Notebook on a 71-residue minibinder for a NarL/FixJ family response regulator

The target is a DNA-binding NarL/FixJ family response regulator from Nocardiopsaceae; the sequence used may be one domain of it.

Target sequence: MDDNPRVLVVDAFSARGECLAGELVRAGIRAVWACAPPVGDVGVDVVLVDVAHPSCVSIARWGRSGTAAVLVVGAMGHPGVLSEALASGAAGFVSVDEPPERLADAVREVSRRGTLGGHRLTRRQAQVLALMATGLANREIAGRLGIRPHTVKNHVQSILGKLGVASRAAAAAALSGAVGGHARS

Starting binder: SEEQYKEDLDEIFEKYNEKFKKLIDELFELQESPKATKEQFKENKKKIKQLSKNYVKEVKQLDKKYEELQQ

A model of the two together, with the target as the first chain:
């Protein structure tokens, strides 16, 4: 029984990557930084990748088919990359706007459960959620995904149900909140 | 063919996956050792970076090969 997951931080910038790994180590998590992405199962439990990393989406895809869960970290300024990473298999997202303690909590939750929040969205639902978080209306999301607005509406309702929240704003906040905080305070 | 592409890609992946795993395990061992030096970390990370560059190069060469076959 090992509550101490091995975490690989993938970040192109050494100072930021070392800082993130250091925060995890101070929280009692085994973490190391490397600038290069893994190619597959490299014996870690969690891969933490910056949303701006050129290989973010390809790393997320390995998270779906590999043994490591992939968490994306960063600012909400990359909605297209975040959407595709979640659709490809990323277990969740942690915003840099959250307190540092939330990163450690997210890593532990993902290591235990395989996803943040304990509920897995479908590929299409993850795409819809990421686009919702950027403020796009259902018609705009539908245009981006090549589906009908009514279908987007159904996905939104399913997403709200799975996340246990009452509104789009709450769903967007749940995505950026790494641990299962409930937006329906 | 698409099947042959996947087989060739898997072969490249298998070749590199074991080498990456070994280097990552060593990096964790260094982090847990009180005697580990900054130079040991630097050497390991340098090897990982070079290995990643070699992997990307081989994948790009494979992609180019199959793009030419489809012309």
């Amino acid at each position: 029984m090992d509550d101490n997951p091995r975490v690989l931080v993938v970040d192109a910038f050494s100072a930021r990557g070392e800082c993130l790994a250091g925060e995890l180590v101070r929280a009692g998590i085994r973490a190391v930084w490397a600038c290069a992405p893994p190619v597959g199962d490299v014996g870690v439990d969690v891969v933490l990748v910056d949303v701006a990393h050129p290989s973010c989406v390809s790393i997320a895809r390995w998270g779906r088919s590999g043994t490591a869960a992939v968490l994306v970290v960063g600012a909400m300024g990359h909605p297209g990359v975040l959407s595709e990473a979640l659709a490809s298999g990323a277990a969740g997202f942690v915003s840099v706007d959250e307190p540092p303690e939330r990163l450690a909590d997210a890593v532990r939750e993902v290591s235990r459960r395989g996803t943040l929040g304990g509920h897995r969205l479908t590929r299409r639902q993850a795409q819809v959620l990421a686009l919702m978080a950027t403020g796009l209306a259902n018609r705009e999301i539908a245009g981006r995904l090549g589906i009908r607005p009514h279908t987007v509406k159904n996905h939104v309702q399913s997403i709200l149900g799975k996340l246990g929240v009452a509104s789009r704003a709450a769903a967007a906040a749940a995505l950026s909140g790494a641990v299962g905080g409930h937006a329906r305070s | 063919s698409e099947e042959q592409y996947k087989e060739d890609l898997d072969e490249i992946f298998e070749k590199y996956n074991e080498k990456f795993k070994k280097l990552i395990d060593e990096l964790f061992e260094l982090q847990e050792s009180p005697k580990a030096t900054k130079e040991q970390f630097k050497e390991n990370k340098k090897k990982i970076k070079q290995l990643s560059k070699n992997y990307v190069k081989e994948v790009k060469q494979l992609d180019k090969k199959y793009e030419e076959l489809q012309q």

Everything below, structures and binding outcomes alike, is computed from predicted complexes and their interfaces; nothing has been measured.

The first mutant carries three substitutions in the binder's helix 1. Should the binder carry Phe13Leu/Lys21Arg/Phe28Trp, its affinity for the target is predicted to fall. In the starting design, the first incumbent, binder Phe13 rests on the target's Val39 and Gly40, Lys21 on Val42, and Phe28 on Arg6, Arg30, Val32 and Val44. The mutant's predicted arrangement is too uncertain to say what replaces these contacts. Trp28 may be too bulky for its place, but the three changes are not separated. The starting design remains the incumbent.

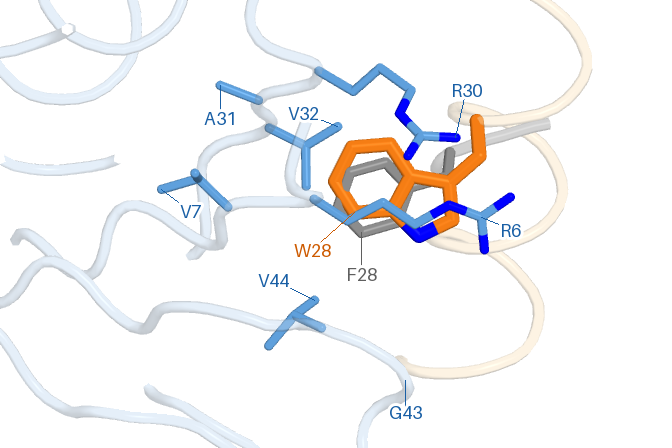
Close-up of Phe28Trp, with the old side chain gray, the new one orange and the target's residues, including Arg6, Arg30, Val32 and Val44, blue. Here and below, any dashes link polar atoms that lie close in one sampled model; the text goes by what most predictions agree on, which may be fewer bonds.

Phe13Gln/Tyr16Trp/Leu27Phe, all in helix 1 — predicted call: better. Gln13 keeps the contact with the target's Val39 but gives up Gly40. Tyr16 had no steady contact with the target, whereas Trp16 lies against Ala36 and Val39. Phe27 stays on Val32, as Leu27 did, and the binder's unchanged Phe20 gains the target's Leu8 and Ala34. The broad aromatic face of Trp16 probably suits this nonpolar patch, though the credit belongs to the set. This mutant becomes the incumbent.

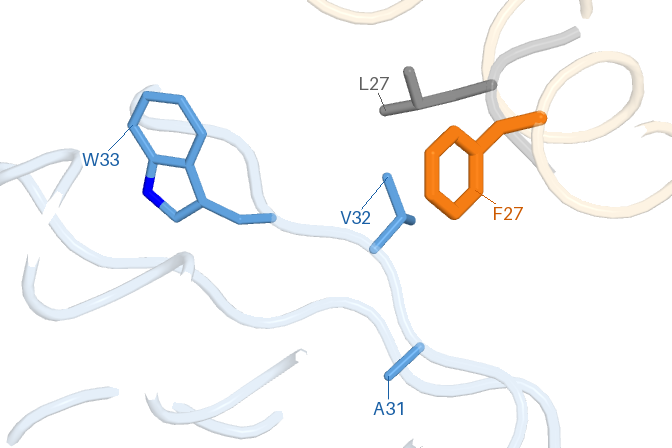
Close-up of Leu27Phe beside the target's Ala31, Val32 and Trp33.

Lys45Leu, a single substitution in helix 2, probably impairs binding, according to the prediction. Lys45 forms a salt bridge with the target's Glu18. Leu45 carries no charge to offer that acid and makes only slight contact with the target's Val32, which is the likely reason for the drop. The binder's Tyr55 picks up the target's Pro37, evidently without making up the difference. The incumbent stays.

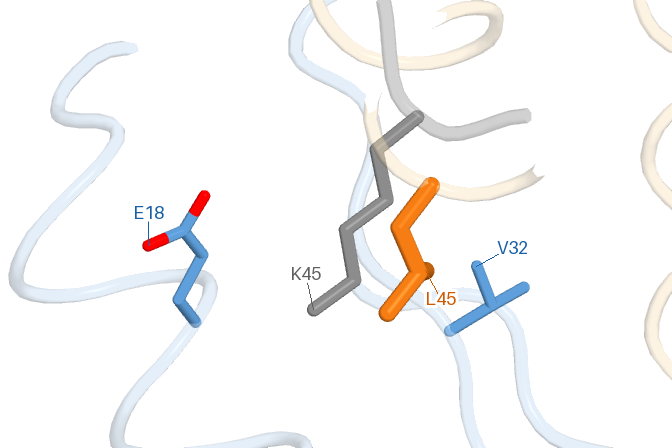
Close-up of Lys45Leu near the target's Glu18 and Val32.

Regarding the target, the Gln13Val/Phe27Trp/Glu32Lys mutant is predicted to be a far worse binder than the incumbent. In helix 1 of the incumbent, Gln13 touches the target's Val39, Phe27 covers Val32, and Glu32 forms a salt bridge with Arg30. The mutant's pose is not reliable enough to trace new contacts. Lys32 would put a positive charge where a negative one had faced Arg30, a plausible source of repulsion, but the share of each substitution is unknown. The incumbent stays.

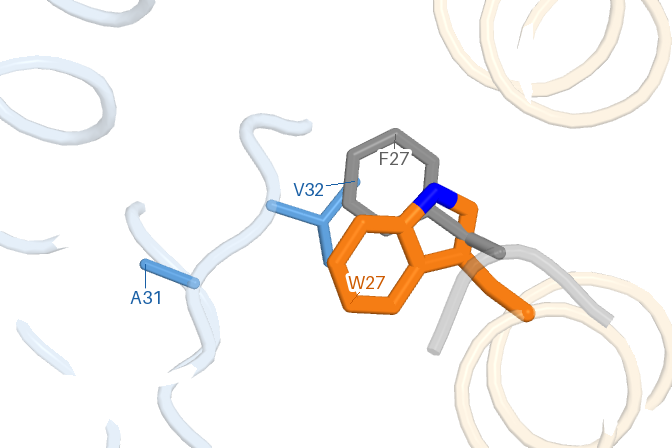
Close-up of Phe27Trp beside the target's Ala31 and Val32.

Should the binder carry Phe20Leu, a lone substitution in helix 1, its affinity for the target is predicted to rise sharply. Phe20 spans the target's Leu8, Ala34 and Val42; Leu20 keeps Val42 and moves onto Pro38 instead of the other two. Nearby, the side chain of the binder's Trp16 gains a hydrogen bond to the backbone of the target's Pro37, and that of Asn17 gains one to the backbone of Val39. The smaller Leu may leave these neighbors more room. This mutant becomes the incumbent.

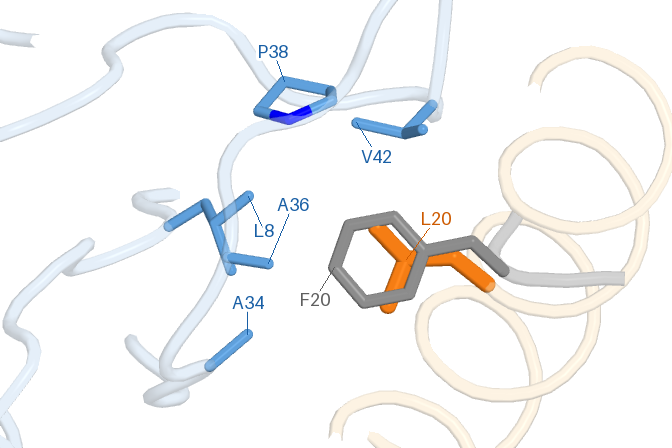
Close-up of Phe20Leu among the target's Leu8, Ala34, Ala36, Pro38 and Val42.

Asn17Gln/Gln31Glu, both in helix 1 — predicted call: worse. Gln17 retains the side-chain hydrogen bonds that Asn17 makes to the backbone of the target's Val39, Gly40 and Asp41, and still lies against the first two. Glu31 stays on Arg30, as Gln31 did. The only recorded loss is between the binder's Phe28 and the target's Ala31. So small a change hardly explains the result, and the two substitutions cannot be told apart. The incumbent stays.

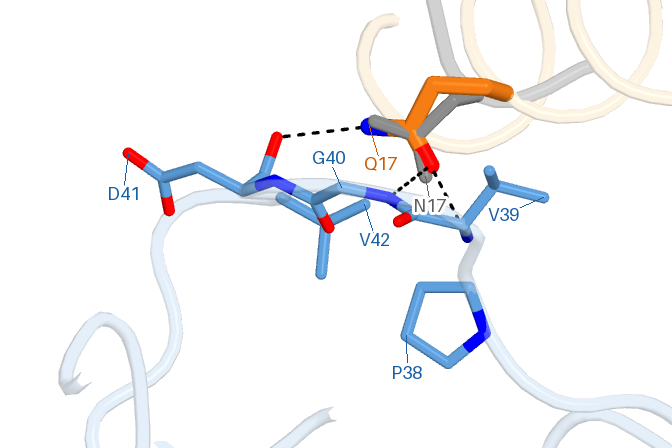
Close-up of Asn17Gln along the target's Pro38, Val39, Gly40, Asp41 and Val42.

Ile48Met, a single substitution in helix 2, probably impairs binding, again only as modelled. Ile48 sits on the target's Ala34; Met48 leaves it and lies on Trp33. Met is longer and more flexible than Ile, so it may hold a less settled contact here. The incumbent stays.

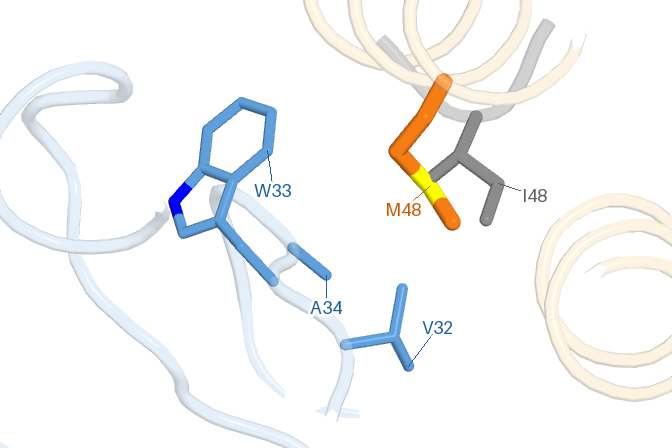
Close-up of Ile48Met near the target's Val32, Trp33 and Ala34.

Regarding the target, the Gln13Met/Ile48Leu mutant is predicted to be a far worse binder than the incumbent. In helix 1, Met13 keeps Gln13's contact with the target's Val39. In helix 2, Leu48 loses Ile48's hold on Ala34 and only grazes Val32 and Trp33. That lost nonpolar contact may contribute, but Met13 changes at the same time and its own effect is not isolated. The incumbent stays.

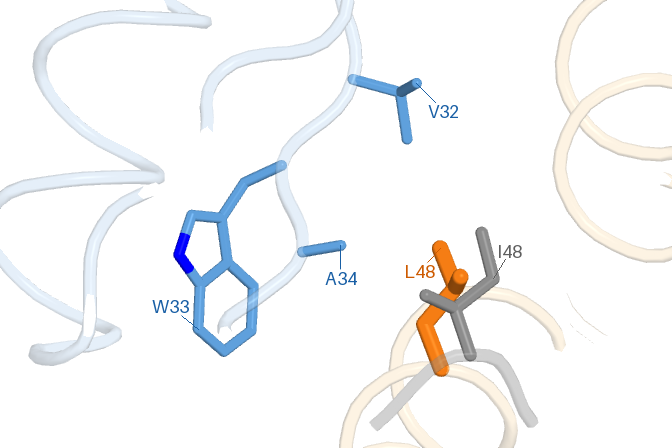
Close-up of Ile48Leu near the target's Val32, Trp33 and Ala34.

Should the binder carry Asn17Tyr in helix 1 and Lys45Ile in helix 2, its affinity for the target is predicted to fall a long way. The side chain of Asn17 hydrogen-bonds to the backbone of the target's Val39, Gly40 and Asp41, while Lys45 now has only slight contact with Glu18. The mutant's pose is too uncertain to read. Tyr17 is much larger than Asn17 and lacks its amide, so it may be a poor substitute, though Ile45 could also matter. The incumbent stays.

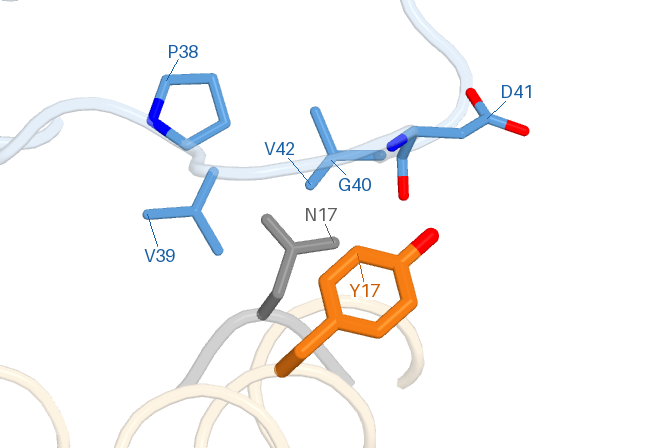
Close-up of Asn17Tyr, laid onto the earlier design's pose, with the target's Pro38, Val39, Gly40, Asp41 and Val42.

Ile24Leu/Gln31Met, both in helix 1 — predicted call: better. Leu24 keeps Ile24's contacts with the target's Leu8 and Val42. Met31 stays on Arg30, where Gln31 was, and adds Val25. In helix 2, the side chain of the binder's Ser52 gains a hydrogen bond to the backbone of the target's Cys35, while Phe28 loses Ala31. Nonpolar Met31 probably suits Val25 better than a polar Gln, but the pair shares the credit. This mutant becomes the incumbent.

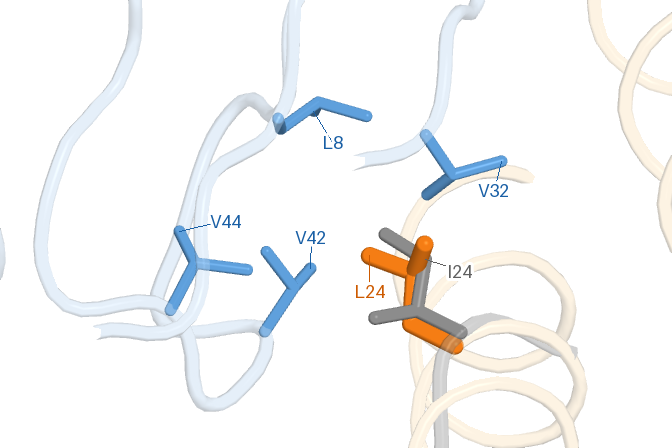
Close-up of Ile24Leu among the target's Leu8, Val32, Val42 and Val44.

Asn17Ser/Phe28Met, both in helix 1, probably impairs binding, and the predicted loss is large. The binder shifts on the target. Ser17 hydrogen-bonds through its side chain only to the backbone of Val39, losing Gly40 and Asp41, though it also touches Pro38. Met28 keeps the target's Arg6 and Val44, gains Gly43 and loses Arg30. The binder's Trp16 trades Pro37 for Cys35, Leu20 trades Val42 for Ala34, and Gln13 loses Val39. Ser17 may simply be too short to replace Asn17, but Met28 is not ruled out as a cause. The incumbent stays.

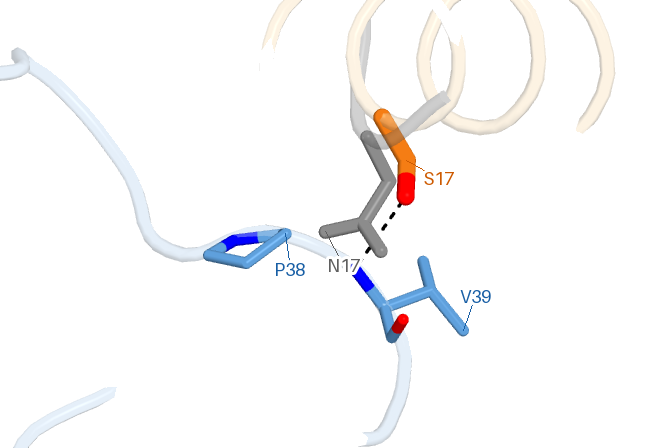
Close-up of Asn17Ser, with the old binder laid onto the new pose, near the target's Pro38 and Val39.

Regarding the target, the Asn44Ser/Lys49Ala mutant, changed twice in helix 2, is predicted to be a better binder than the incumbent. Position 44 has no steady contact with the target before or after. Ala49 still rests on Trp33, as Lys49 did, and the binder's Lys53 gains Cys35. A small nonpolar side chain may suit Trp33 better than a charged one, yet the two substitutions are untested apart. This mutant becomes the incumbent.

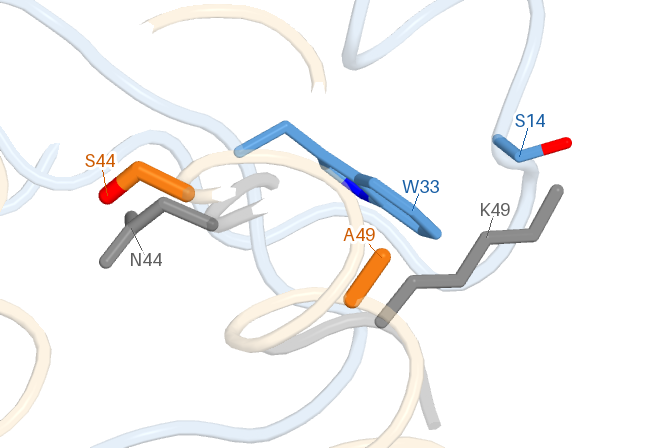
Close-up of Lys49Ala and Asn44Ser near the target's Ser14 and Trp33.

Should the binder carry Lys21Leu/Phe27Ala, both in helix 1, its affinity for the target is predicted to fall sharply. Leu21 keeps Lys21's contact with the target's Val42 and adds Pro38. Ala27 loses Ala31 and barely reaches Val32, both of which Phe27 covers. Elsewhere Gln13 loses Val39, and Asn17 loses its hydrogen bond to the backbone of Gly40. The nonpolar surface lost with Phe27 is a likely factor, although Leu21 arrives with it. The incumbent stays.

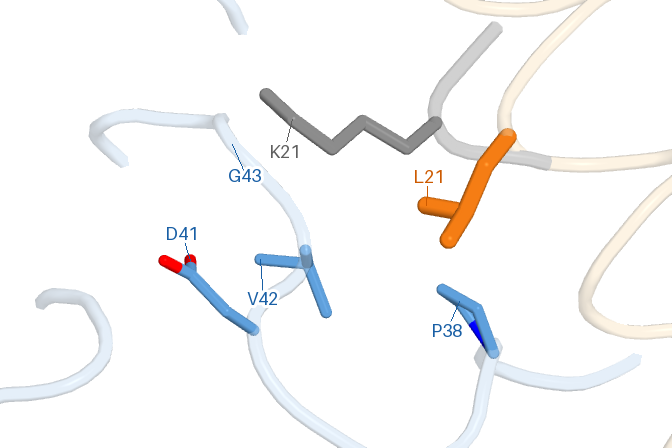
Close-up of Lys21Leu near the target's Pro38, Asp41, Val42 and Gly43.

Phe27Met/Glu32Met, both in helix 1 — predicted call: no real difference. Met27 keeps the target's Val32 but loses Ala31. Glu32 forms salt bridges with Arg6 and Arg30; Met32 merely rests on Arg30. The binder's Asp25 also loses its salt bridge with Arg6, and Met31 loses Val25, while Phe28 gains Val32. The contacts alone would suggest a loss, so they do not explain the even result. The incumbent stays.

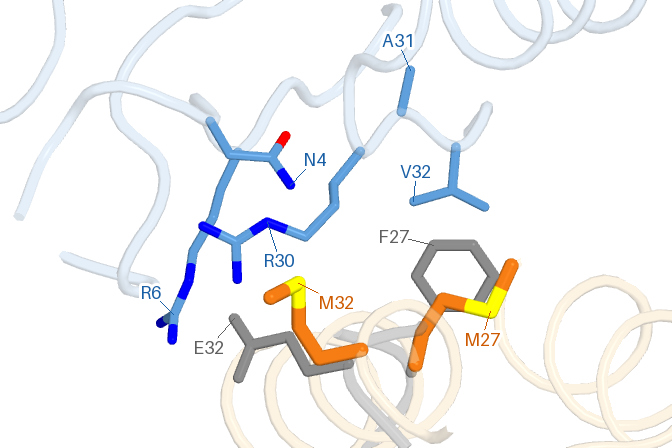
Close-up of Glu32Met and Phe27Met with the target's Asn4, Arg6, Arg30, Ala31 and Val32.

Leu20Tyr, a single substitution in helix 1, probably impairs binding, with a large predicted loss. Tyr20 reaches the target's Leu8 and Ala34, keeps Val42, and hydrogen-bonds through its side chain to the backbone of Ala36, but it leaves Pro38. Trp16 loses its hydrogen bond to the backbone of Pro37, and Asn17 its bond to that of Val39. The larger ring probably disturbs these neighbors, at a cost its own new contacts do not repay. The incumbent stays.

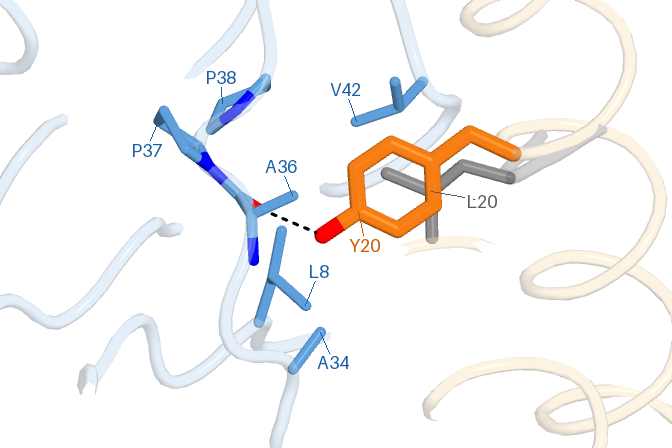
Close-up of Leu20Tyr among the target's Leu8, Ala34, Ala36, Pro37, Pro38 and Val42.

The overall best is therefore the Asn44Ser/Lys49Ala mutant, with all the substitutions carried forward before it. It is predicted to bind far better than the starting design, in a confidently modelled pose.

Final binder: SEEQYKEDLDEIQEKWNEKLKKLLDEFFELMESPKATKEQFKESKKKIAQLSKNYVKEVKQLDKKYEELQQ

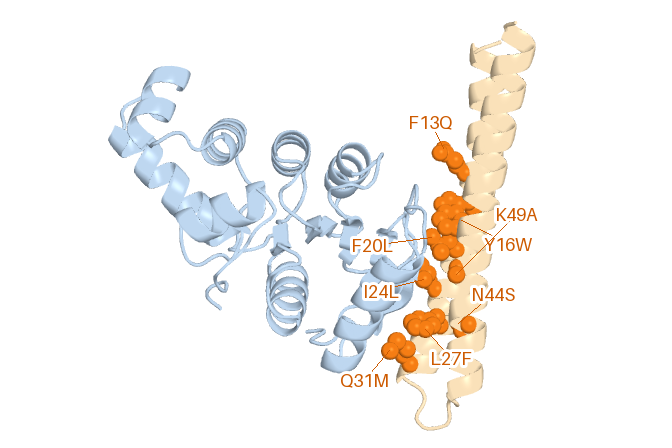
The whole final complex, with the target pale blue, the binder pale orange, and the side chains that differ from the start shown as orange spheres.

What this target wants, as far as the predictions go, is a helix 1 that lays nonpolar side chains along the strand and loop from Ala31 to Val44 and places polar groups where the backbone or a charge can answer them. Position 20 is the clearest case: Leu is favored over both Phe and Tyr, each compared singly. Trp16 supplies an aromatic face for Ala36, Pro37 and Val39. Asn17 reaches the backbone of Val39, Gly40 and Asp41, and Gln, Tyr and Ser there appear only in mutants predicted to be worse, always with a second change. Phe28 likewise has no favored replacement, with Trp and Met both tried in company. Phe27 covers Ala31 and Val32; Met is tolerated alongside Met32, while Ala and Trp occur only in losing combinations.

At the edge of helix 1, Asp25 and Glu32 can pair with the target's Arg6 and Arg30. An acid suits that charge, and Lys32 is best avoided, though Met32 shows that the salt bridges may not be essential. Met31 is a reasonable choice beside Val25. In helix 2, the predictions favor keeping Ile48 over Met, and probably over Leu, keeping Lys45 over Leu, and placing a small residue such as Ala49 against Trp33. The broadest caution is against enlarging side chains close to the Pro37 to Asp41 loop without checking whether Trp16 and Asn17 keep their hydrogen bonds.